# Substitutions in a nanobody against a cupin domain

The target, a cupin type-2 domain-containing protein from Pseudomonadota: MSTLNNIFLASLLAMLSTTALAHSPAGEEKLTSLVDATLPAQVWVNAKALHVQFAPGASAAPHTHPGPVFVVVVAGKVESSLDGGKVESYSVGDAWYEAPGQEHRVARNASQTEPAAVVAWLLSDGKTPLVKPLGVPAAR

The starting nanobody (VHH): QLQLVESGGGLVQAGGSMRLSCAASGSVSNSAMGWHRQAPGKQRELVAAISDDGTYEDDSVKGRFTISRDNTKNTVYLQMNSLKVEDTAVYYCARFNKYSMLIWYWGQGTQVTVSS

Folding the sequences together gives this model.
């Protein structure tokens, strides 16, 4: 009694495992990580994207969001601070994350003369209001 | 041009009541309006806000101040009851984005003075 030998199968699989990653026609893509966040274990059934334009010198009043928020700067420069932390400056292509309920105490245009803009993605449960105002002072 | 016109401020004794009004020159739909106050030597702080999504009153004034609106007049009201000396401030009406809280317009401000 003879049984077929499976040596050929193992050799074929080894050759397939050497496939290189595809590249764009213009060369290697440059990847920069902007945000890497672990979301709370919860069901997020709604997403709303906002294009927010800041006139020169404009600011937002302090607030929170009930769900995760992802923000990217698309024009000018914006200053932002969460939970009374350090005010950080963000330029075009920079991004930040706001955890559910995190206090967004500073959100303003960094310039008195030039406009700025962000795109913000607000995730939610689809029934909680997307923003809760705070009565704390805007700037520190 | 859009404008916010405040009225109703003045002098009142502690424990008294006052109503502030803020008339907007354009539709208030899909935006928020509210009142900020600035006490002497302090920064401007949000006191109350209203939008299609509901109302907010700050914890320091909850139960004493009530915000409301009349959409037929594009007017927002702040009813202030049980006034305290620490409520003395300039009160500013503001119009802002209800999702980002970005302030679009400020009113001129109205003085509220609460005497003991």
């Amino acid at each position: 009694m003879s049984t077929l030998n499976n040596i050929f199968l193992a050799s074929l699989l080894a050759m397939l495992s050497t496939t290189a990653l595809a590249h764009s026609p213009a060369g290697e893509e440059k990847l920069t990580s902007l945000v890497d966040a672990t979301l709370p274990a919860q069901v997020w059934v709604n997403a709303k994207a906002l294009h927010v334009q800041f006139a020169p010198g404009a600011s937002a009043a302090p607030h929170t969001h009930p769900g995760p928020v992802f923000v990217v700067v698309v024009a000018g420069k914006v200053e932002s601070s969460l939970d009374g932390g350090k005010v950080e400056s963000y330029s075009v292509g920079d991004a930040w994350y706001e955890a559910p309920g995190q206090e967004h105490r500073v959100a303003r245009n960094a310039s008195q003369t030039e406009p700025a803009a962000v795109v913000a993605w607000l995730l939610s449960d689809g029934k909680t209001p997307l923003v809760k105002p705070l009565g704390v002072p805007a700037a520190r | 041009q859009l404008q916010l016109v405040e009225s109703g401020g003045g002098l009142v004794q502690a424990g008294g009541s006052m109503r502030l009004s803020c008339a907007a020159s354009g539709s208030v739909s899909n935006s928020a309006m509210g009142w900020h106050r600035q006490a002497p030597g302090k920064q401007r702080e949000l006191v109350a806000a209203i939008s299609d999504d509901g109302t907010y009153e700050d914890d320091s004034v909850k139960g004493r101040f009530t915000i409301s609106r009349d959409n037929t007049k594009n007017t927002v009201y702040l009813q202030m009851n049980s006034l305290k000396v620490e409520d003395t401030a300039v009160y500013y009406c503001a119009r802002f984005n209800k999702y980002s809280m970005l302030i679009w317009y400020w009113g001129q401000g109205t003085q509220v003075t609460v005497s003991s």

The site combined a strand surface, including target K48, L50, V52 and F54, with two loop regions, one from A58 to H65 and the other from P129 onward. Numbering runs sequentially along each chain and follows no antibody scheme.

The nanobody's CDR3 made most of the starting contacts. Its Y99 lay against target K48, L50 and L130, S100 touched V52, and L102 nestled among V52, F54, A58, S59 and A60. Binder M101 reached both loops, meeting A61, H63, V131 and P133, while the backbones of M101 and I103 hydrogen-bonded to those of target A61 and S59, respectively. Outside CDR3, binder L46 and Y56 rested on target P133, and binder Q43 on P137.

All structures, gains and losses described here are computed estimates, not measurements.

## Trial 1: Y99R + S100V

Y99R + S100V was far inferior to the starting design by the score. Binder Y99 had covered target K48, L50 and L130, and S100 had touched V52, but the variant could not be placed reliably. Arginine would bring a positive charge beside a lysine and two leucines, which seemed a poor match, although the valine may have shared the blame.

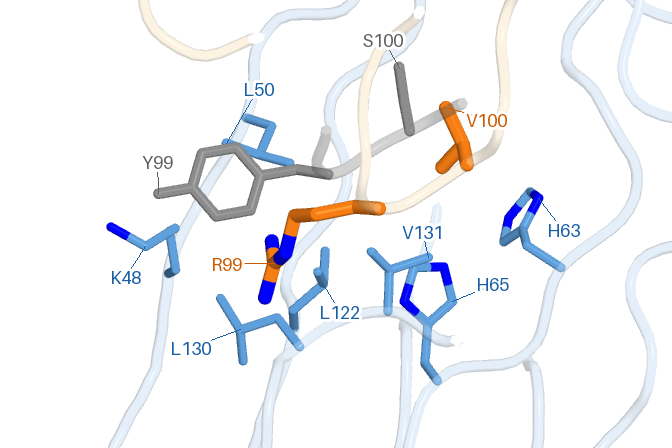
Y99R + S100V overlaid on the earlier pose, with old side chains in gray, new ones in orange and target residues, including K48, L50 and L130, in blue. Dashes in these pictures mark polar contacts in a single prediction; some don't hold up in repeat predictions, and the text doesn't count them.

## Trial 2: Y99T + I103R

By the score, Y99T + I103R was also far inferior to the start. No dependable binding mode emerged. Threonine was probably too short to span the tyrosine's patch on target K48, L50 and L130, while arginine put a long, charged side chain on the residue that had bonded to target S59. The two effects could not be separated.

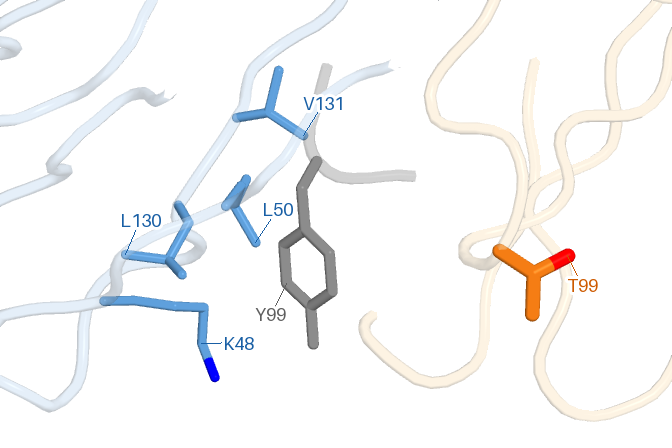
Y99T overlaid on the earlier pose beside target K48, L50, L130 and V131.

## Trial 3: S100E

S100E alone gave a design greatly inferior to the start. The small serine had sat against target V52, and with glutamate the nanobody's position became uncertain. A likely reason was that a larger, charged group would have to shed water against a hydrophobic side chain that offered nothing in return.

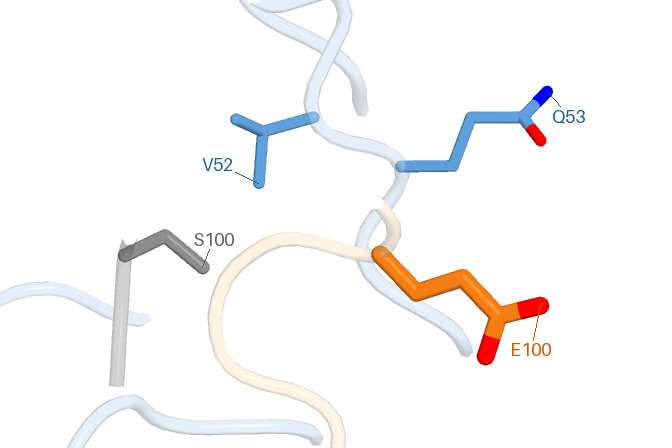
S100E superimposed on the earlier pose, with target V52 and Q53.

## Trial 4: L102F

The score marked L102F as far inferior to the start. Leucine had fitted between target V52 and F54 on the strand and A58, S59 and A60 on the loop. Phenylalanine kept the hydrophobic character yet yielded no trustworthy complex, suggesting that its rigid ring was too bulky for that space.

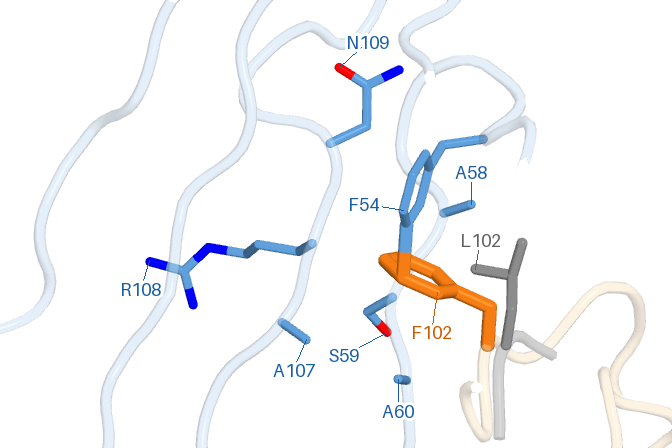
L102F among target F54, A58, S59 and A60, with A107 to N109 also drawn.

## Trial 5: S100D + I103A

S100D + I103A proved far inferior to the start by the score. The old contacts, binder S100 with target V52 and binder I103 with the S59 backbone, could not be followed in the uncertain model. Aspartate may have repeated glutamate's problem of a charge beside valine, and trimming the isoleucine may have loosened CDR3 as well.

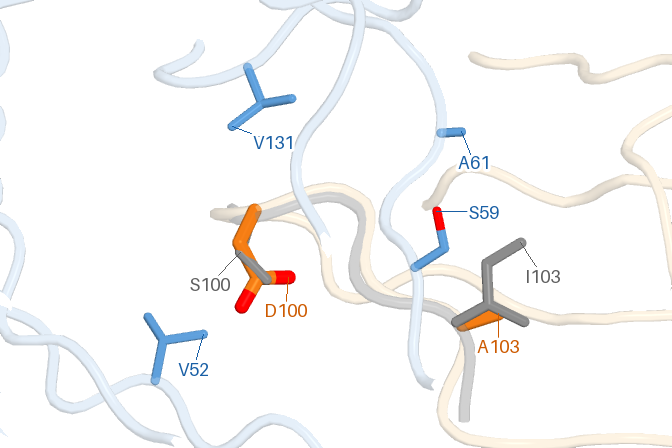
S100D + I103A with target V52, S59, A61 and V131.

## Trial 6: V28I

V28I was inferior to the start by the score. Binder V28, in CDR1, had made no consistent contact with the target, yet adding one methylene group left the docking in doubt. The contacts did not explain this result.

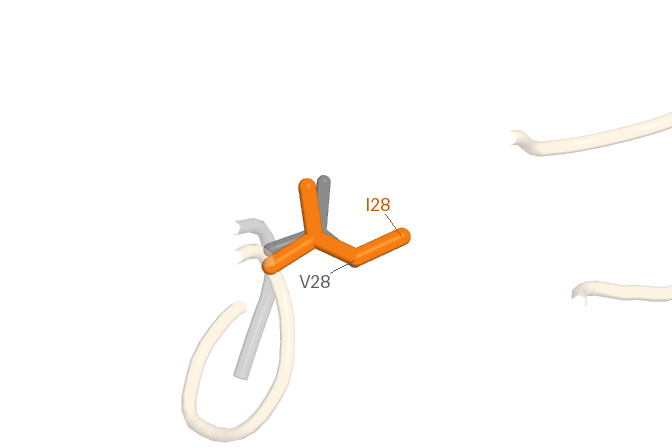
V28I, with no target residue near enough to be drawn.

## Trial 7: Y99F + I103V

With Y99F + I103V, the design was far inferior to the start. Both substitutions were conservative: one took the hydroxyl from the ring lying on target K48, L50 and L130, and the other shortened the residue bonded to target S59 by a carbon. Even so, no credible arrangement of the complex remained, and this trial alone could not apportion the loss.

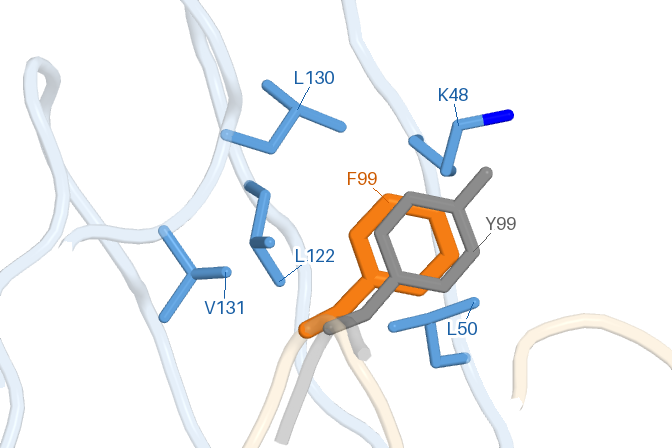
Y99F against target K48, L50, L122, L130 and V131.

## Trial 8: I103V

On its own, I103V was inferior to the start by the score. Valine could in principle keep the backbone hydrogen bond to target S59, but its placement was unreliable, so the isoleucine side chain may have helped to shape CDR3. The loss was smaller than in trial 7, implying that removing the Y99 hydroxyl had added a cost there.

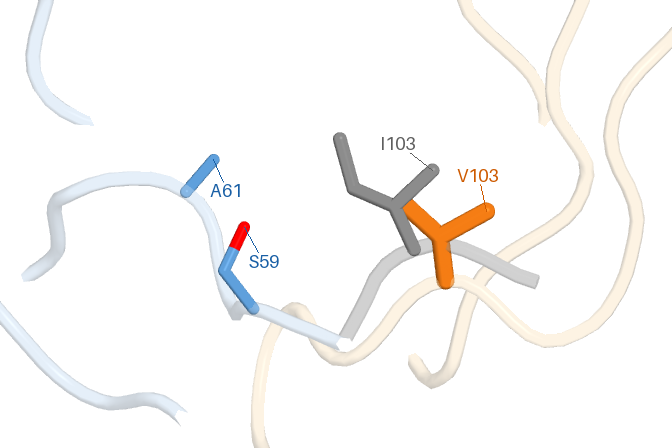
I103V beside target S59 and A61.

## Trial 9: L102V

L102V was superior to the start by the score and became the current lead. Valine kept the leucine's contacts with target V52, F54 and A60 and gave up those with A58 and S59. Taken with L102F, this suggested a tight hydrophobic space where a compact side chain let CDR3 settle more comfortably. Touching more residues had not meant a better fit.

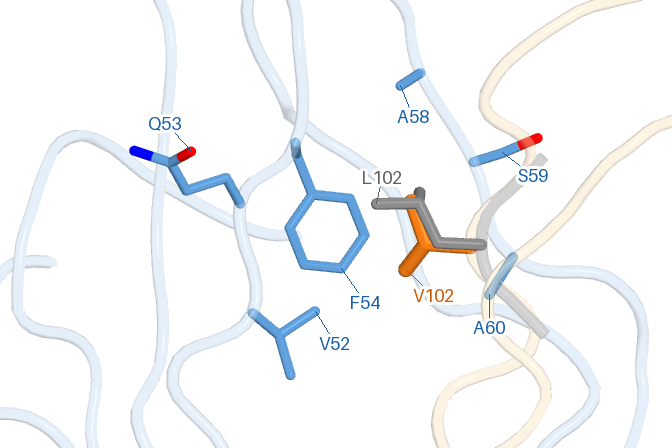
L102V with target V52 to F54 and A58 to A60.

## Trial 10: Y56F + F96E + S100T

Added to L102V, Y56F + F96E + S100T was superior to the current lead by the score, and all three were carried forward. In the preceding design, CDR2 residue Y56 had rested on target P133 and hydrogen-bonded to the G135 backbone. Phenylalanine lost that bond but lay along P133, L134 and G135. In CDR3, E96 only grazed target A61, where F96 had made no lasting contact. Binder T100 stayed against target V52, its extra methyl group plausibly suiting that neighbor.

Elsewhere, binder D53 gained a contact with target P129, and binder D58 a hydrogen bond to the V136 backbone, while binder L46 left P133 and V102 left A60. A broader fit between CDR2 and the target's P129 to V136 loop may have explained the gain, but no single substitution could be credited.

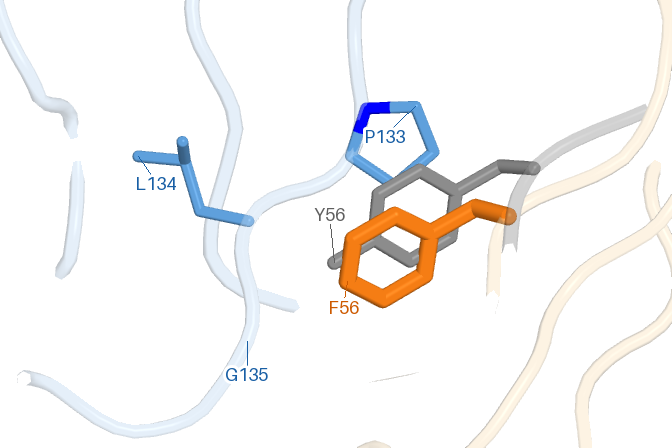
Y56F alongside target P133, L134 and G135.

## Trial 11: D53M + Y99Q + M101K

D53M + Y99Q + M101K came out far inferior to the current lead. The substitutions altered the partners of target P129, of the K48, L50 and L130 patch, and of the space between the loops, and the nanobody found no well-defined position. Lysine at 101 would put a charge among the largely nonpolar target A61, H63, V131 and P133, and glutamine at 99 lacked a ring. Either could have hurt, as could the methionine at 53.

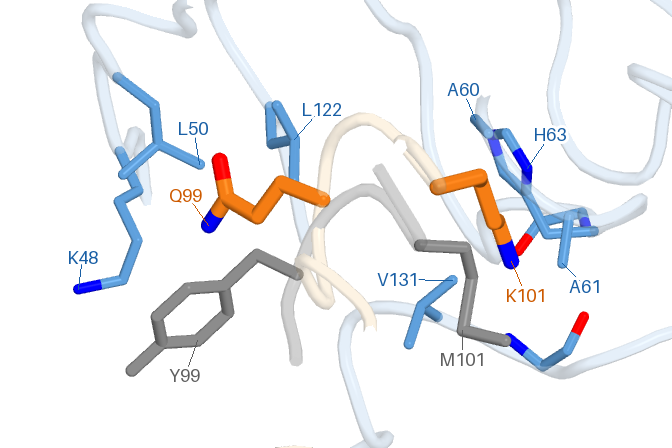
M101K and Y99Q overlaid on the earlier pose, with target residues including K48, L50, A61, H63 and V131.

## Trial 12: D53E + D58I + I103P

Against the current lead, D53E + D58I + I103P was inferior by the score. Binder E53 kept target P129 and also reached K132, but I58 lost the aspartate's contact with G135 and its hydrogen bond to V136. Proline, which has no amide hydrogen and restricts the backbone, touched target A58 in place of the bond that I103 had made to S59.

The nanobody also moved. Its Q43, L46 and S51 picked up target Q112, A61 and P133, respectively, while its E45 left V136 and its F56 left P133 and G135. The new contacts apparently did not make up for the lost hydrogen bonds and ring packing.

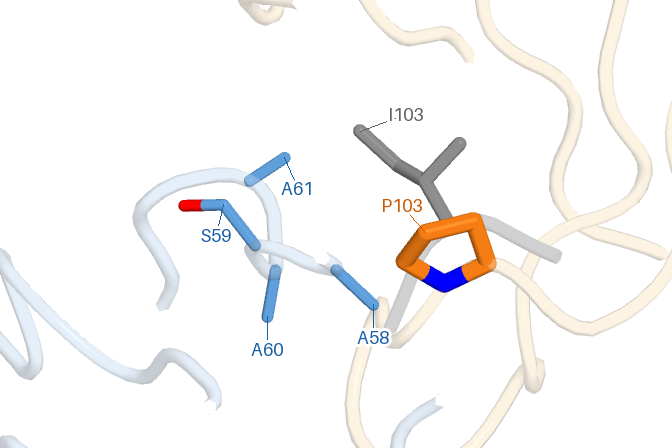
I103P next to target A58, S59, A60 and A61.

## Trial 13: A32G + W104D

The score rated A32G + W104D superior, and this variant replaced the current lead. Binder position 32, in CDR1, made no persistent target contact as either alanine or glycine. In CDR3, W104 had leaned on target Q53, and aspartate gave up that contact without forming another. The contacts therefore did not account for the gain. An effect on loop conformation was possible, but neither substitution was tested alone.

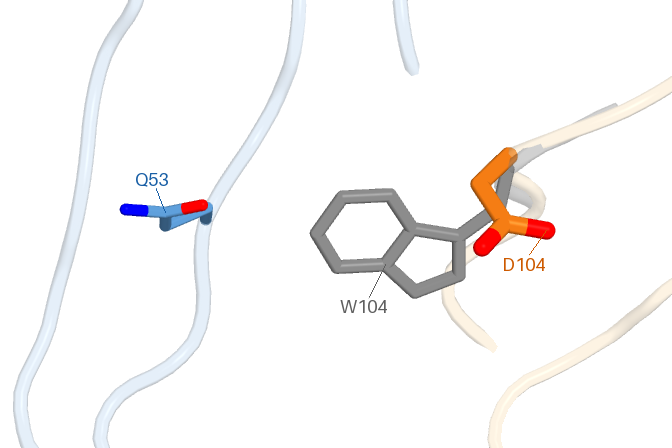
W104D near target Q53.

## Trial 14: A49G + Y99G + I103M

A49G + Y99G + I103M was far inferior to the current lead by the score. The glycines removed the binder's A49 methyl group from target P133 and its whole Y99 ring from K48, L50 and L130, while methionine replaced the branched residue bonded to S59. The model no longer settled on a clear complex. Lost packing and a more flexible backbone were both reasonable suspects.

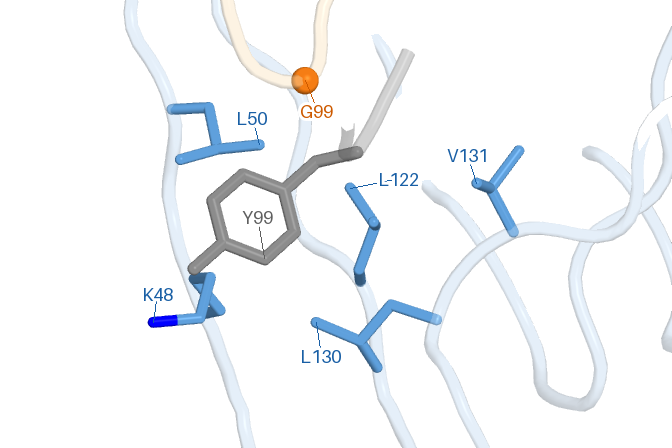
Y99G superimposed on the earlier pose, with target K48, L50, L122, L130 and V131.

## Trial 15: D58S + Y99N + M101F

By the score, D58S + Y99N + M101F was inferior to the current lead by a wide margin. Binder D58 had held the target's V136 backbone, Y99 had covered the patch around L50, and M101 had bridged the loops. Their replacements could not be located with any certainty. Serine and asparagine may have been too short and phenylalanine too broad, though their shares were unknown.

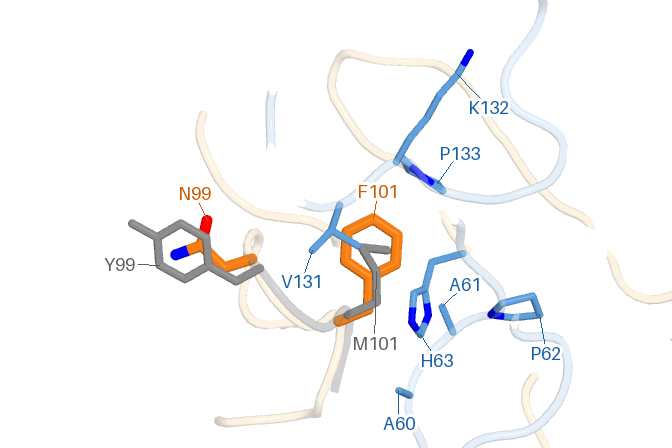
M101F and Y99N, with target A60 to H63 and V131 to P133.

## Trial 16: M101I

The single substitution M101I was far inferior to the current lead. Methionine had threaded among target A61, H63, V131 and P133 while its backbone bonded to A61. Isoleucine is similarly sized and hydrophobic, but gave no convincing binding geometry. Its shorter reach and its branch next to the backbone probably suited this space poorly.

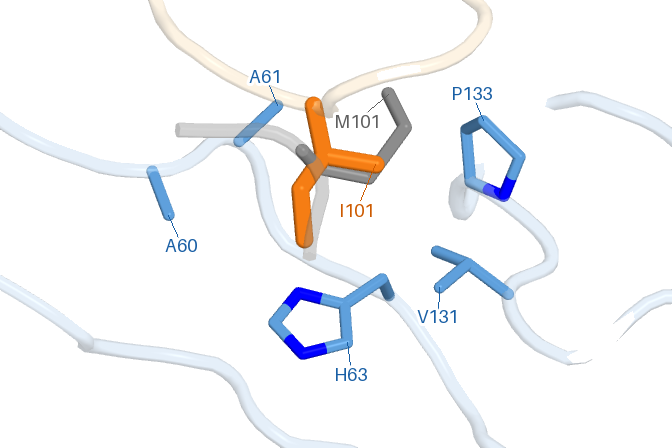
M101I among target A60, A61, H63, V131 and P133.

## Trial 17: M101F

M101F by itself was far inferior to the current lead by the score. Phenylalanine retained the backbone hydrogen bond to target A61 and the contacts with A61, H63, V131 and P133, and binder D58 even gained packing against V136. The contacts alone did not explain the loss. Together with M101I, it suggested that the space favored a slender, flexible chain over a ring or a branch.

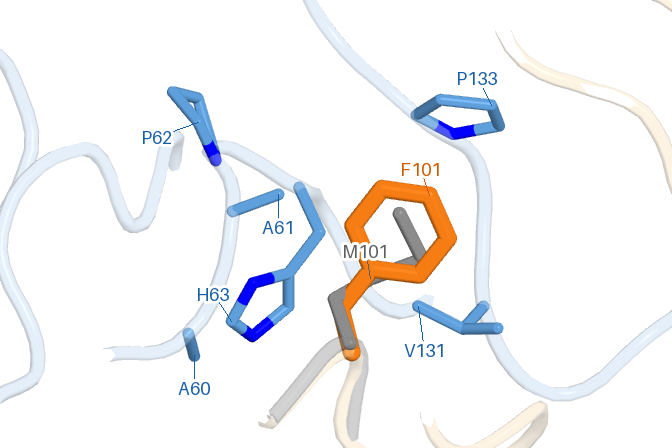
M101F with target A60 to H63, V131 and P133.

## The final design and what the target wants

The best design came from trial 13 and carried A32G + Y56F + F96E + S100T + L102V + W104D. It was far superior to the start by the score, and its interface was predicted with confidence.

Its sequence: QLQLVESGGGLVQAGGSMRLSCAASGSVSNSGMGWHRQAPGKQRELVAAISDDGTFEDDSVKGRFTISRDNTKNTVYLQMNSLKVEDTAVYYCARENKYTMVIDYWGQGTQVTVSS

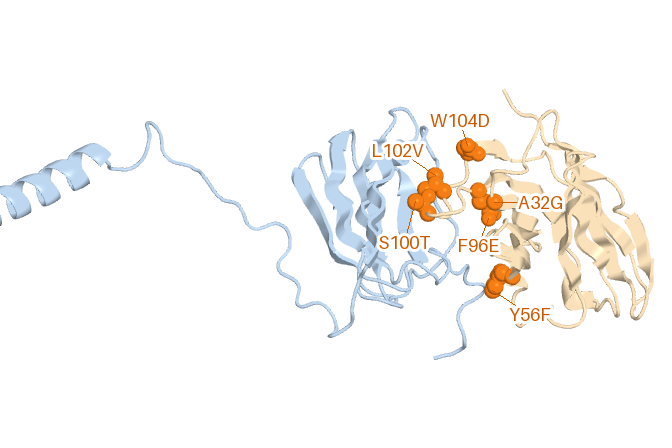
The whole final complex, with the target in pale blue, the binder in pale orange and the side chains that differ from the start as orange spheres.

The predictions favored a closely fitted CDR3. Binder position 101 called for methionine between target A61, H63, V131 and P133, and position 102 for a compact hydrophobic residue, valine, against V52 and F54. Tyrosine remained the preferred cover at 99 for target K48, L50 and L130, although it was never replaced alone. A small, neutral serine or threonine suited 100, and isoleucine was favored at 103, with the backbone hydrogen bonds to target A61 and S59 intact.

The favored design also followed the target's P129 to V136 loop. Binder D53 met P129, A49 met P133, the F56 ring lay along P133 to G135, D58 bonded to the V136 backbone, and framework E45 touched V136. The evidence for individual side chains was weaker here, since those tested were changed only in combinations.

The predictions argued against an acidic residue at 100, a branched or aromatic one at 101, a bulky ring at 102, and trimming I103 or replacing Y99. At the center of this site, they favored the shape of a side chain over sheer hydrophobic bulk or additional contacts.